Client: The target is FAD assembly factor SdhE from Alphaproteobacteria: MDNQRKRLRYQSWHRGTKELDFLLGKFFDAQEARFSSKDLTLYQQLLEEDDYDLYQWLTINASAFPKHYDCLIKRIQIFHQHKAMS

The starting nanobody is: EVQLVESGGGLVQPGGSLRLSCAASGRTSNVYLVGWFRQAPGKGRELVASILVNDGITYYPDSVEGRFTISRDNAKRMVYLQMNSLRAEDTAVYYCAALERGPGGEKRPYWGQGTQVTVSS

The predicted pose of the binder on its target:
């Protein structure tokens, strides 16, 4: 794992709440190998957003989040939502 | 209420391909997520693919990544699973499942009856 991915993993797991740690950290651990350079850059930008906003975007399934994150946020949402099918 | 009917299962040789179909009927306007699950004898049910109906964003676990592809045709209310490079360990009953969002945000799952896929030489 390169230094950028190590930094992003640390940032994903060290948020202001356990819930947000799990939403971001679990997703990054499972999916980071599939990230392109553009994905990593966008994910880094996402991690700079306010934790309250991130929590709302990742848990409330609202279309109120910034459009340039649309695909990335939905990838995180779908990663966590298949559990509700069981 | 949502009804799901799978089709396309069968017997195939290792390395072969199959395409499963899931036909959705009933009140499907609030269905937002469709997935394929599989269950081998004596094992738990596991996710193999899912898709956000409106956006087309997909998810696959590592066990099938690169071999299986989920897709949708919203006009026909169909979801497909293309399975390539099949292996004996892919033998299972495959289920289509859907999530509906209710007015209060509740999540309601629906399941099909399943279709058998057997990979054997």
């Amino acid at each position: 794992m390169d230094n950028q991915r190590k930094r992003l993993r640390y940032q994903s797991w060290h948020r202001g709440t356990k819930e947000l740690d799990f939403l971001l950290g679990k997703f990054f651990d499972a999916q980071e190998a599939r990230f392109s350079s553009k994905d990593l850059t966008l994910y880094q930008q996402l991690l700079e957003e306010d934790d309250y906003d991130l929590y709302q975007w990742l848990t409330i399934n609202a279309s109120a989040f910034p459009k340039h994150y649309d695909c990335l946020i939905k990838r995180i949402q779908i990663f966590h939502q298949h559990k509700a099918m069981s | 209420e949502v009804q799901l009917v799978e089709s396309g299962g069968g017997l195939v040789q290792p390395g072969g391909s199959l395409r499963l179909s899931c036909a959705a009927s009933g009140r499907t306007s609030n269905v937002y997520l469709v997935g394929w699950f599989r269950q081998a004898p004596g094992k738990g049910r596991e996710l193999v693919a899912s898709i956000l109906v409106n956006d087309g964003i997909t998810y696959y676990p590592d066990s099938v990544e690169g071999r299986f592809t989920i897709s949708r045709d919203n006009a026909k209310r169909m979801v497909y699973l293309q399975m390539n490079s099949l292996r004996a360990e892919d033998t299972a009953v495959y289920y289509c499942a859907a999530l509906e969002r209710g007015p209060g945000g509740e999540k309601r799952p629906y399941w099909g009856q399943g279709t058998q896929v057997t990979v054997s030489s």

Consultant: Every structure and effect on binding here is a computer prediction, not a measurement.

Client: Numbering sequentially along each chain, what does Tyr32Val + Leu33Ser + Leu99Arg do to the nanobody?

Consultant: It ranks far worse than the start, with no reliable binding pose. Originally, Tyr32 in CDR1 hydrogen-bonds to target Gln81, Leu33 lies against target Ile78, Gln81 and Met85, and Leu99 in CDR3 covers target Ala84 and Met85. Making both leucines polar or charged probably suits this largely nonpolar patch poorly.

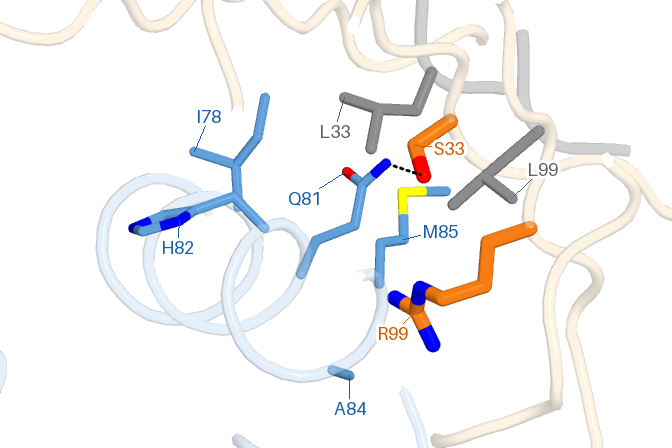
Leu33Ser and Leu99Arg, old side chains in gray and new in orange, with target Ile78, Gln81, Ala84 and Met85 in blue. Here and below, any dashes link polar atoms that lie close in one sampled model; the discussion ignores those that don't recur across predictions.

Client: What about Asp55Trp + Ile57Gln + Thr58Val in CDR2?

Consultant: Binding is predicted to weaken greatly, and the variant cannot be placed with confidence. It gives up Asp55's salt bridge to target Lys74 and Ile57's packing against target Lys74 and Arg75. Either loss could matter, whereas Thr58 only grazes target Ile78.

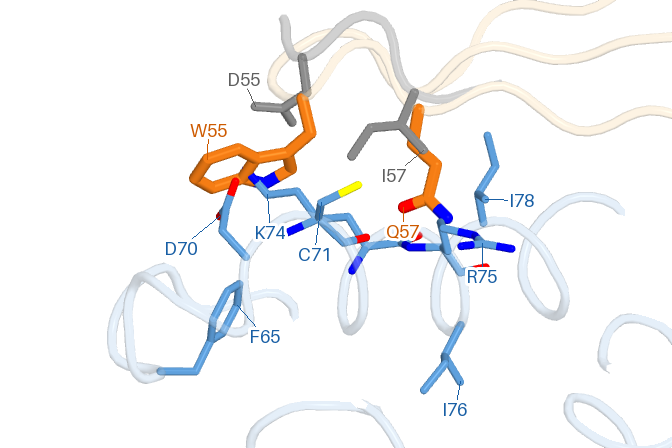
Asp55Trp and Ile57Gln near target Lys74 and Arg75.

Client: And Thr58Asn alone?

Consultant: It is predicted to be tolerated, ranking about level, so the start remains the incumbent. Both small polar side chains merely brush target Ile78.

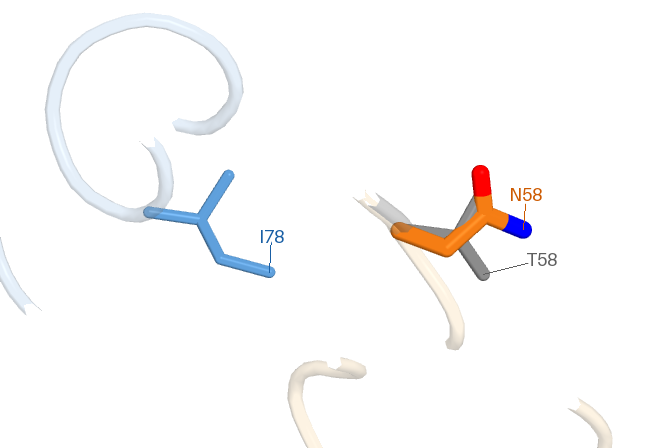
Thr58Asn beside target Ile78.

Client: How does Arg101Lys in CDR3 fare?

Consultant: The ranking is essentially unchanged, and the replacement is not kept. The positive charge is preserved, and neither residue makes a lasting contact with the target here.

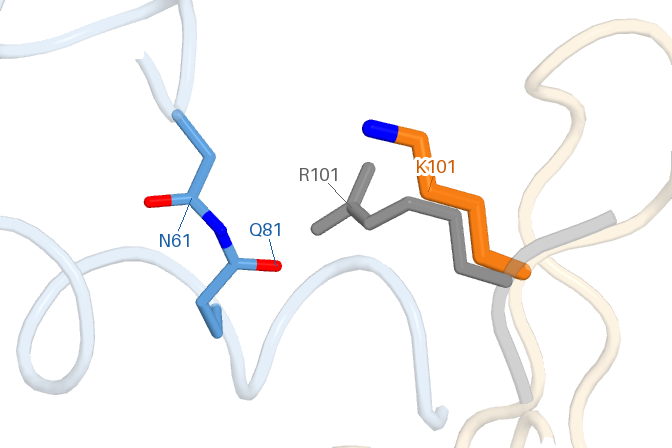
Arg101Lys with target Asn61 and Gln81.

Client: What comes of Leu52Phe + Ile57Trp + Ala98Tyr?

Consultant: That is predicted to be very damaging, and no convincing complex emerges. In the incumbent, Leu52 rests on target Lys74 and Ile78, Ile57 on target Lys74 and Arg75, and Ala98 scarcely reaches target Met85. The aromatic rings may be too bulky for these places.

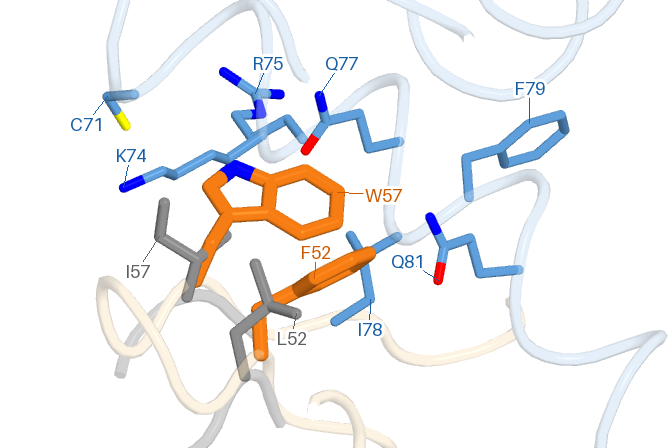
Ile57Trp and Leu52Phe near target Lys74, Arg75 and Ile78.

Client: How about Ser50His + Leu52Pro + Tyr59Phe, all in CDR2?

Consultant: This variant ranks far below the incumbent and has no dependable pose. Ser50 normally skims target Ile78, while Tyr59 leans on target Gln31, Ile78 and Phe79. Proline may cost Leu52's packing and distort the backbone, but its effect cannot be separated from the larger histidine or the missing tyrosine hydroxyl.

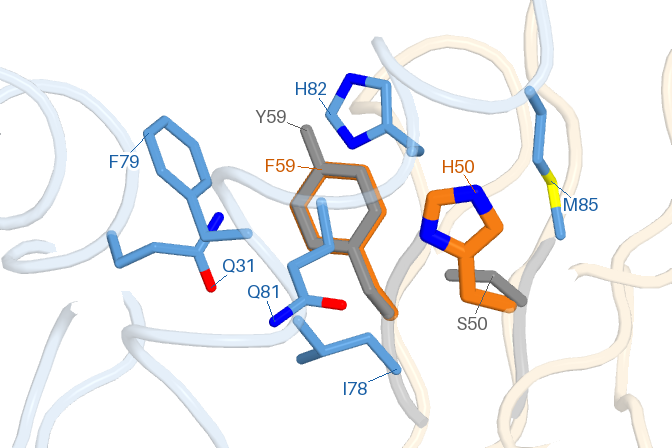
Tyr59Phe and Ser50His with target Gln31, Ile78 and Phe79.

Client: What happens with Gly35Phe + Thr58Asn + Pro109Gly?

Consultant: It is predicted to strengthen binding, and all three replacements enter the incumbent. Where Gly35 in CDR1 hardly reaches target Met85, Phe35 sits against target Gln81, His82 and Met85. Asn58 and Gly109 remain marginal contacts, so the ring filling a gap is the likeliest explanation, though it is not isolated. Elsewhere, Ser50 gains packing on target Ile78 as Leu52 loses it, and target Met85 loses Leu33's packing and Trp111's hydrogen bond to its backbone.

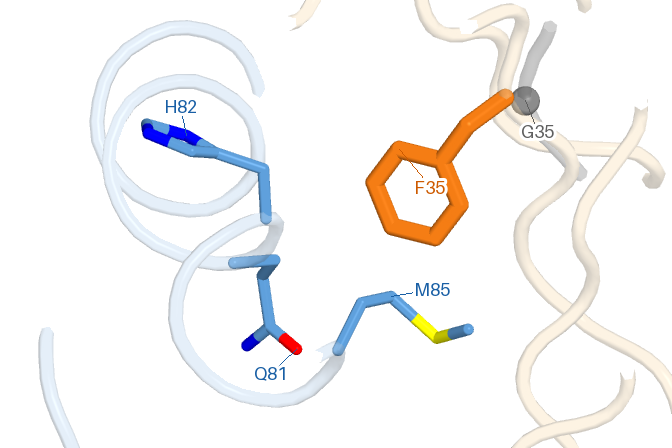
Gly35Phe with target Gln81, His82 and Met85.

Client: From there, what does Phe35Asn + Ser50Thr + Leu99Phe do?

Consultant: It ranks much worse, leaving the pose uncertain. A small amide probably cannot cover target His82 and Met85 as the ring does. The added bulk at binder positions 50 and 99 might also crowd target Ile78 and Ala84, respectively.

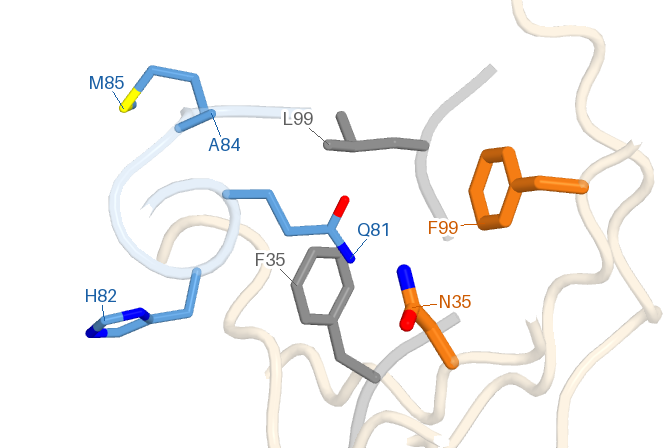
Phe35Asn and Leu99Phe near target His82, Ala84 and Met85.

Client: And Phe35Gly + Asn54Gly + Asn58Thr?

Consultant: Predicted binding weakens sharply, with no trustworthy pose. Asn54 has no stable target contact and Asn58 very little, which points to the loss of Phe35's packing. Still, the start finds a pose with Gly35, so extra flexibility in CDR2 from Gly54 may contribute.

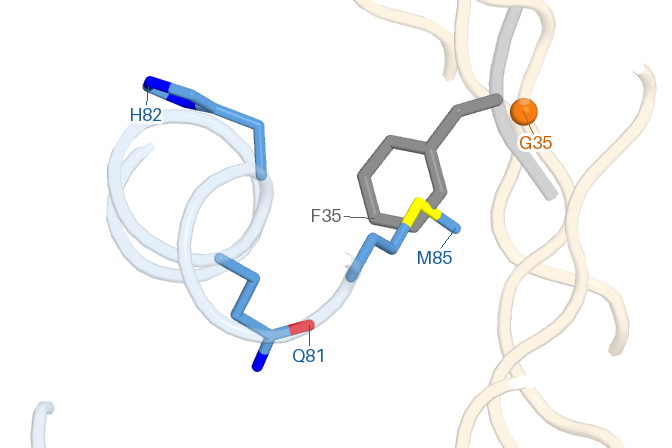
Phe35Gly with target Gln81, His82 and Met85.

Client: What about Tyr59Ile by itself?

Consultant: It ranks better and becomes the incumbent. Tyr59 packs against target Gln31 and Phe79 in this background; isoleucine keeps both and adds target Arg75 and Ile78. The smaller side chain seems to fit these helical residues more easily than a ring. Binder Tyr60's backbone hydrogen bond moves from target Arg34 to Gln31, while Phe35 loses its packing on target Gln81, and Ser50 on target Ile78.

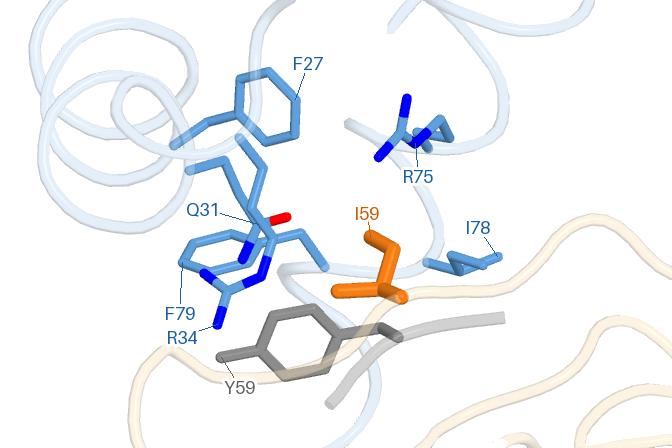
Tyr59Ile among target Gln31, Arg75, Ile78 and Phe79.

Client: How does Tyr32Asn + Phe35Gly + Ile59Tyr compare?

Consultant: It is predicted to be severely damaging. Asn32 loses the hydrogen bond to target Gln81, Gly35 gives up the packing on target His82 and Met85, and Tyr59 trades target Arg75 for His82. Tyr60's backbone bond returns to target Arg34. Leu33 regains target Met85 and Asp55 settles against target Lys74, but apparently neither makes up for the losses.

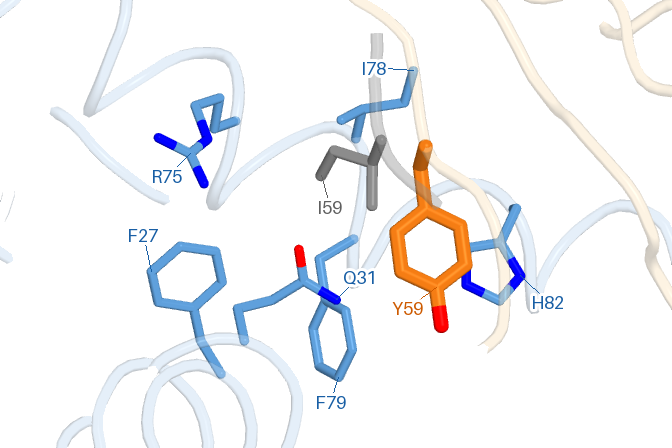
Ile59Tyr with target Gln31, Arg75, Ile78, Phe79 and His82.

Client: And Ile59Tyr + Lys107Ser + Gly109Trp?

Consultant: That ranks far worse, without a credible pose. It restores the less favored tyrosine at position 59. In CDR3, Lys107 only skirts target Gln81 and Ala84, and Gly109 target Met85, so little contact is at stake there, though tryptophan may be hard to accommodate.

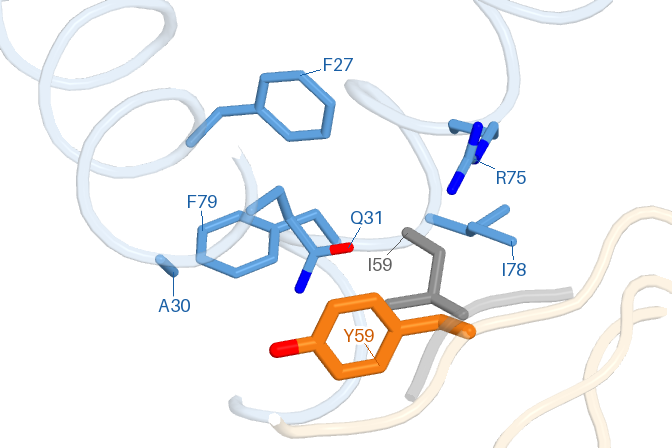
Ile59Tyr near target Gln31, Arg75, Ile78 and Phe79.

Client: What is the prediction for Tyr32Phe + Leu33Arg + Asp55Tyr?

Consultant: Binding is predicted to weaken a great deal, and the complex is poorly defined. Phenylalanine lacks the hydroxyl for bonding to target Gln81, and arginine puts a charge where Leu33 meets target Ile78. Replacing Asp55 removes a like-charge approach to target Asp70, but also the salt bridge to target Lys74. Any of these losses could contribute.

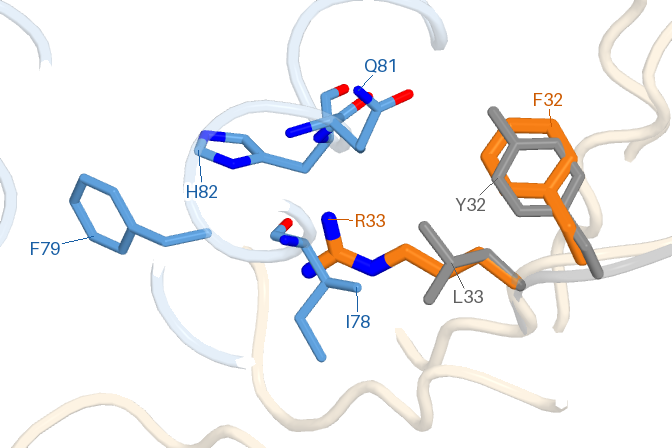
Leu33Arg and Tyr32Phe near target Ile78 and Gln81.

Client: What about Leu52Arg + Ala97Phe + Ala98Trp?

Consultant: It ranks much worse and yields no reliable pose. Leu52 lies along target Lys74, which could repel an arginine. In CDR3, Ala97 rests on target Met85 and Ala98 just brushes it, so large rings may find too little room.

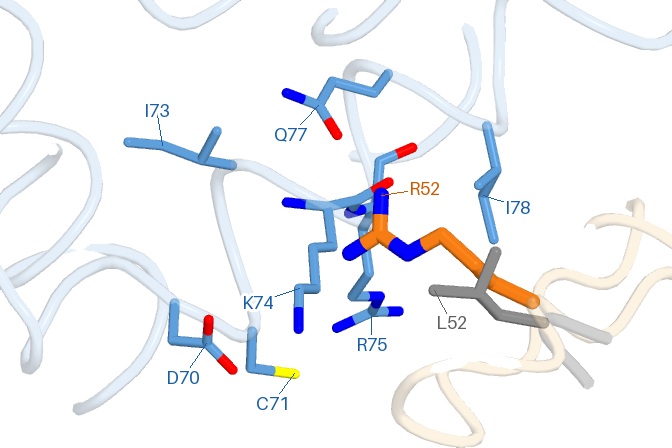
Leu52Arg near target Lys74, Arg75 and Ile78.

Client: And Leu99Ala alone?

Consultant: This single replacement is predicted to be highly damaging. Leucine covers target Ala84 and Met85, whereas alanine only grazes the methionine. With nothing else replaced, the cost belongs to position 99, most likely because a methyl group is too short to bury that nonpolar surface.

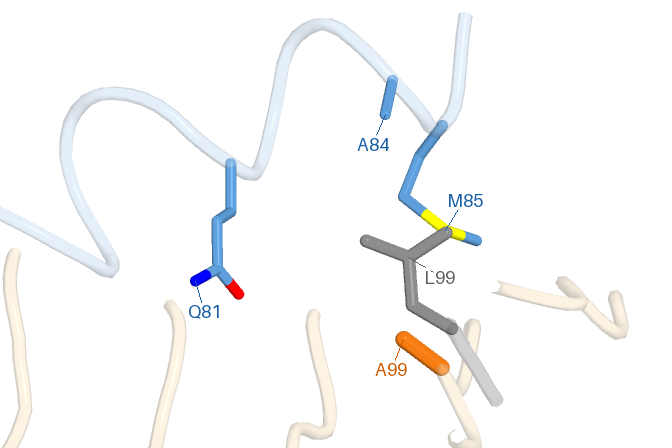
Leu99Ala with target Gln81, Ala84 and Met85.

Client: How does Leu33Thr + Leu99Phe + Gly109Ala do?

Consultant: It ranks far behind the incumbent, with its pose unresolved. Threonine offers target Ile78 less hydrocarbon, and a rigid ring may fit target Ala84 and Met85 less well than leucine. Ala109 also restricts the backbone at a marginal contact, so the cause remains open.

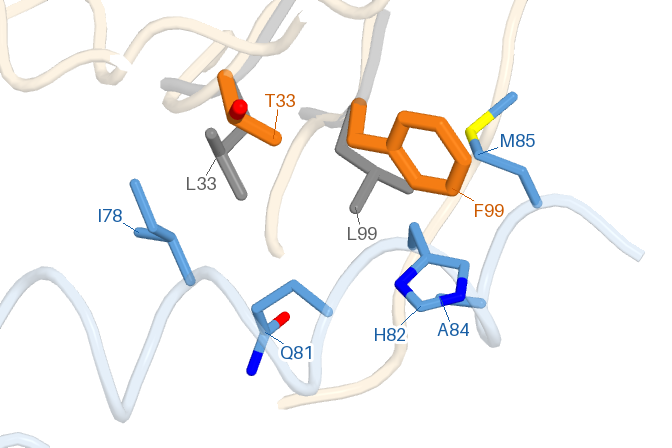
Leu99Phe and Leu33Thr near target Ile78, Ala84 and Met85.

Client: What does Tyr32Trp + Leu33Ile + Ile59Ser do?

Consultant: It is predicted to be advantageous and becomes the incumbent. Trp32 packs against target Gln81 in place of the hydrogen bond, and Ile33 holds target Ile78 while adding Gln81. Packing also returns between Phe35 and target Gln81, Ser50 and target Ile78, and Asp55 and target Lys74. Ser59, however, only skims target Gln31, Ile78 and Phe79, and Tyr60's backbone bond to target Gln31 is lost. The CDR1 gains may outweigh a cost at position 59, or serine may let its neighbors settle closer.

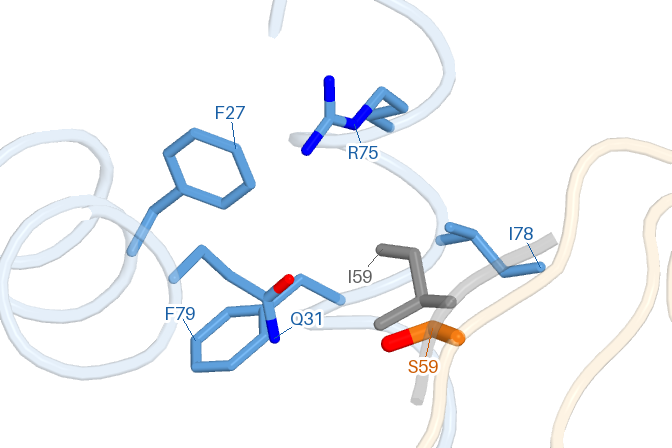
Ile59Ser with target Gln31, Arg75, Ile78 and Phe79.

Client: Which design is best overall?

Consultant: The one carrying Tyr32Trp + Leu33Ile + Gly35Phe + Thr58Asn + Tyr59Ser + Pro109Gly: EVQLVESGGGLVQPGGSLRLSCAASGRTSNVWIVFWFRQAPGKGRELVASILVNDGINSYPDSVEGRFTISRDNAKRMVYLQMNSLRAEDTAVYYCAALERGPGGEKRGYWGQGTQVTVSS

It ranks far better than the start, and its interface is predicted with moderate confidence.

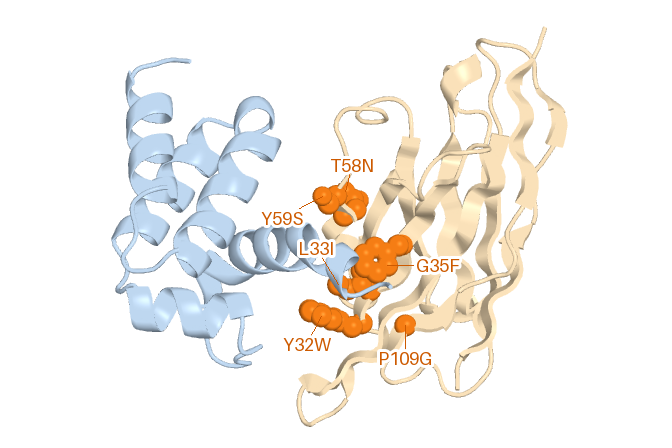
The whole final complex, target in pale blue and binder in pale orange, with side chains that differ from the start as orange spheres.

Client: What does this target want from a binder?

Consultant: The predictions favor close, largely nonpolar packing along target Ile78, Gln81, His82, Ala84 and Met85. On the binder, the clearest case is Leu99, where alanine ranks far worse. Combined replacements support aromatic rings at 32 and 35 and a branched aliphatic residue at 33. Framework Phe37 and Trp111 help cover target Met85, and Leu47 meets target His82.

The favored design also keeps Leu52 and Ile57 against target Lys74, with salt bridges from Asp55 to that lysine and from Asp62 and Glu65 to target Arg34, though none of these is tested alone. At binder position 59, isoleucine is preferred to tyrosine, and serine works alongside the CDR1 replacements. Conservative changes at 58 and 101 matter little.

The predictions argue against shrinking Phe35 or Leu99. Less certainly, since the evidence comes from combinations, they disfavor polar or charged residues at 33, 52, 57 and 99, and large rings at 52, 55, 57, 97, 98, 99 and 109.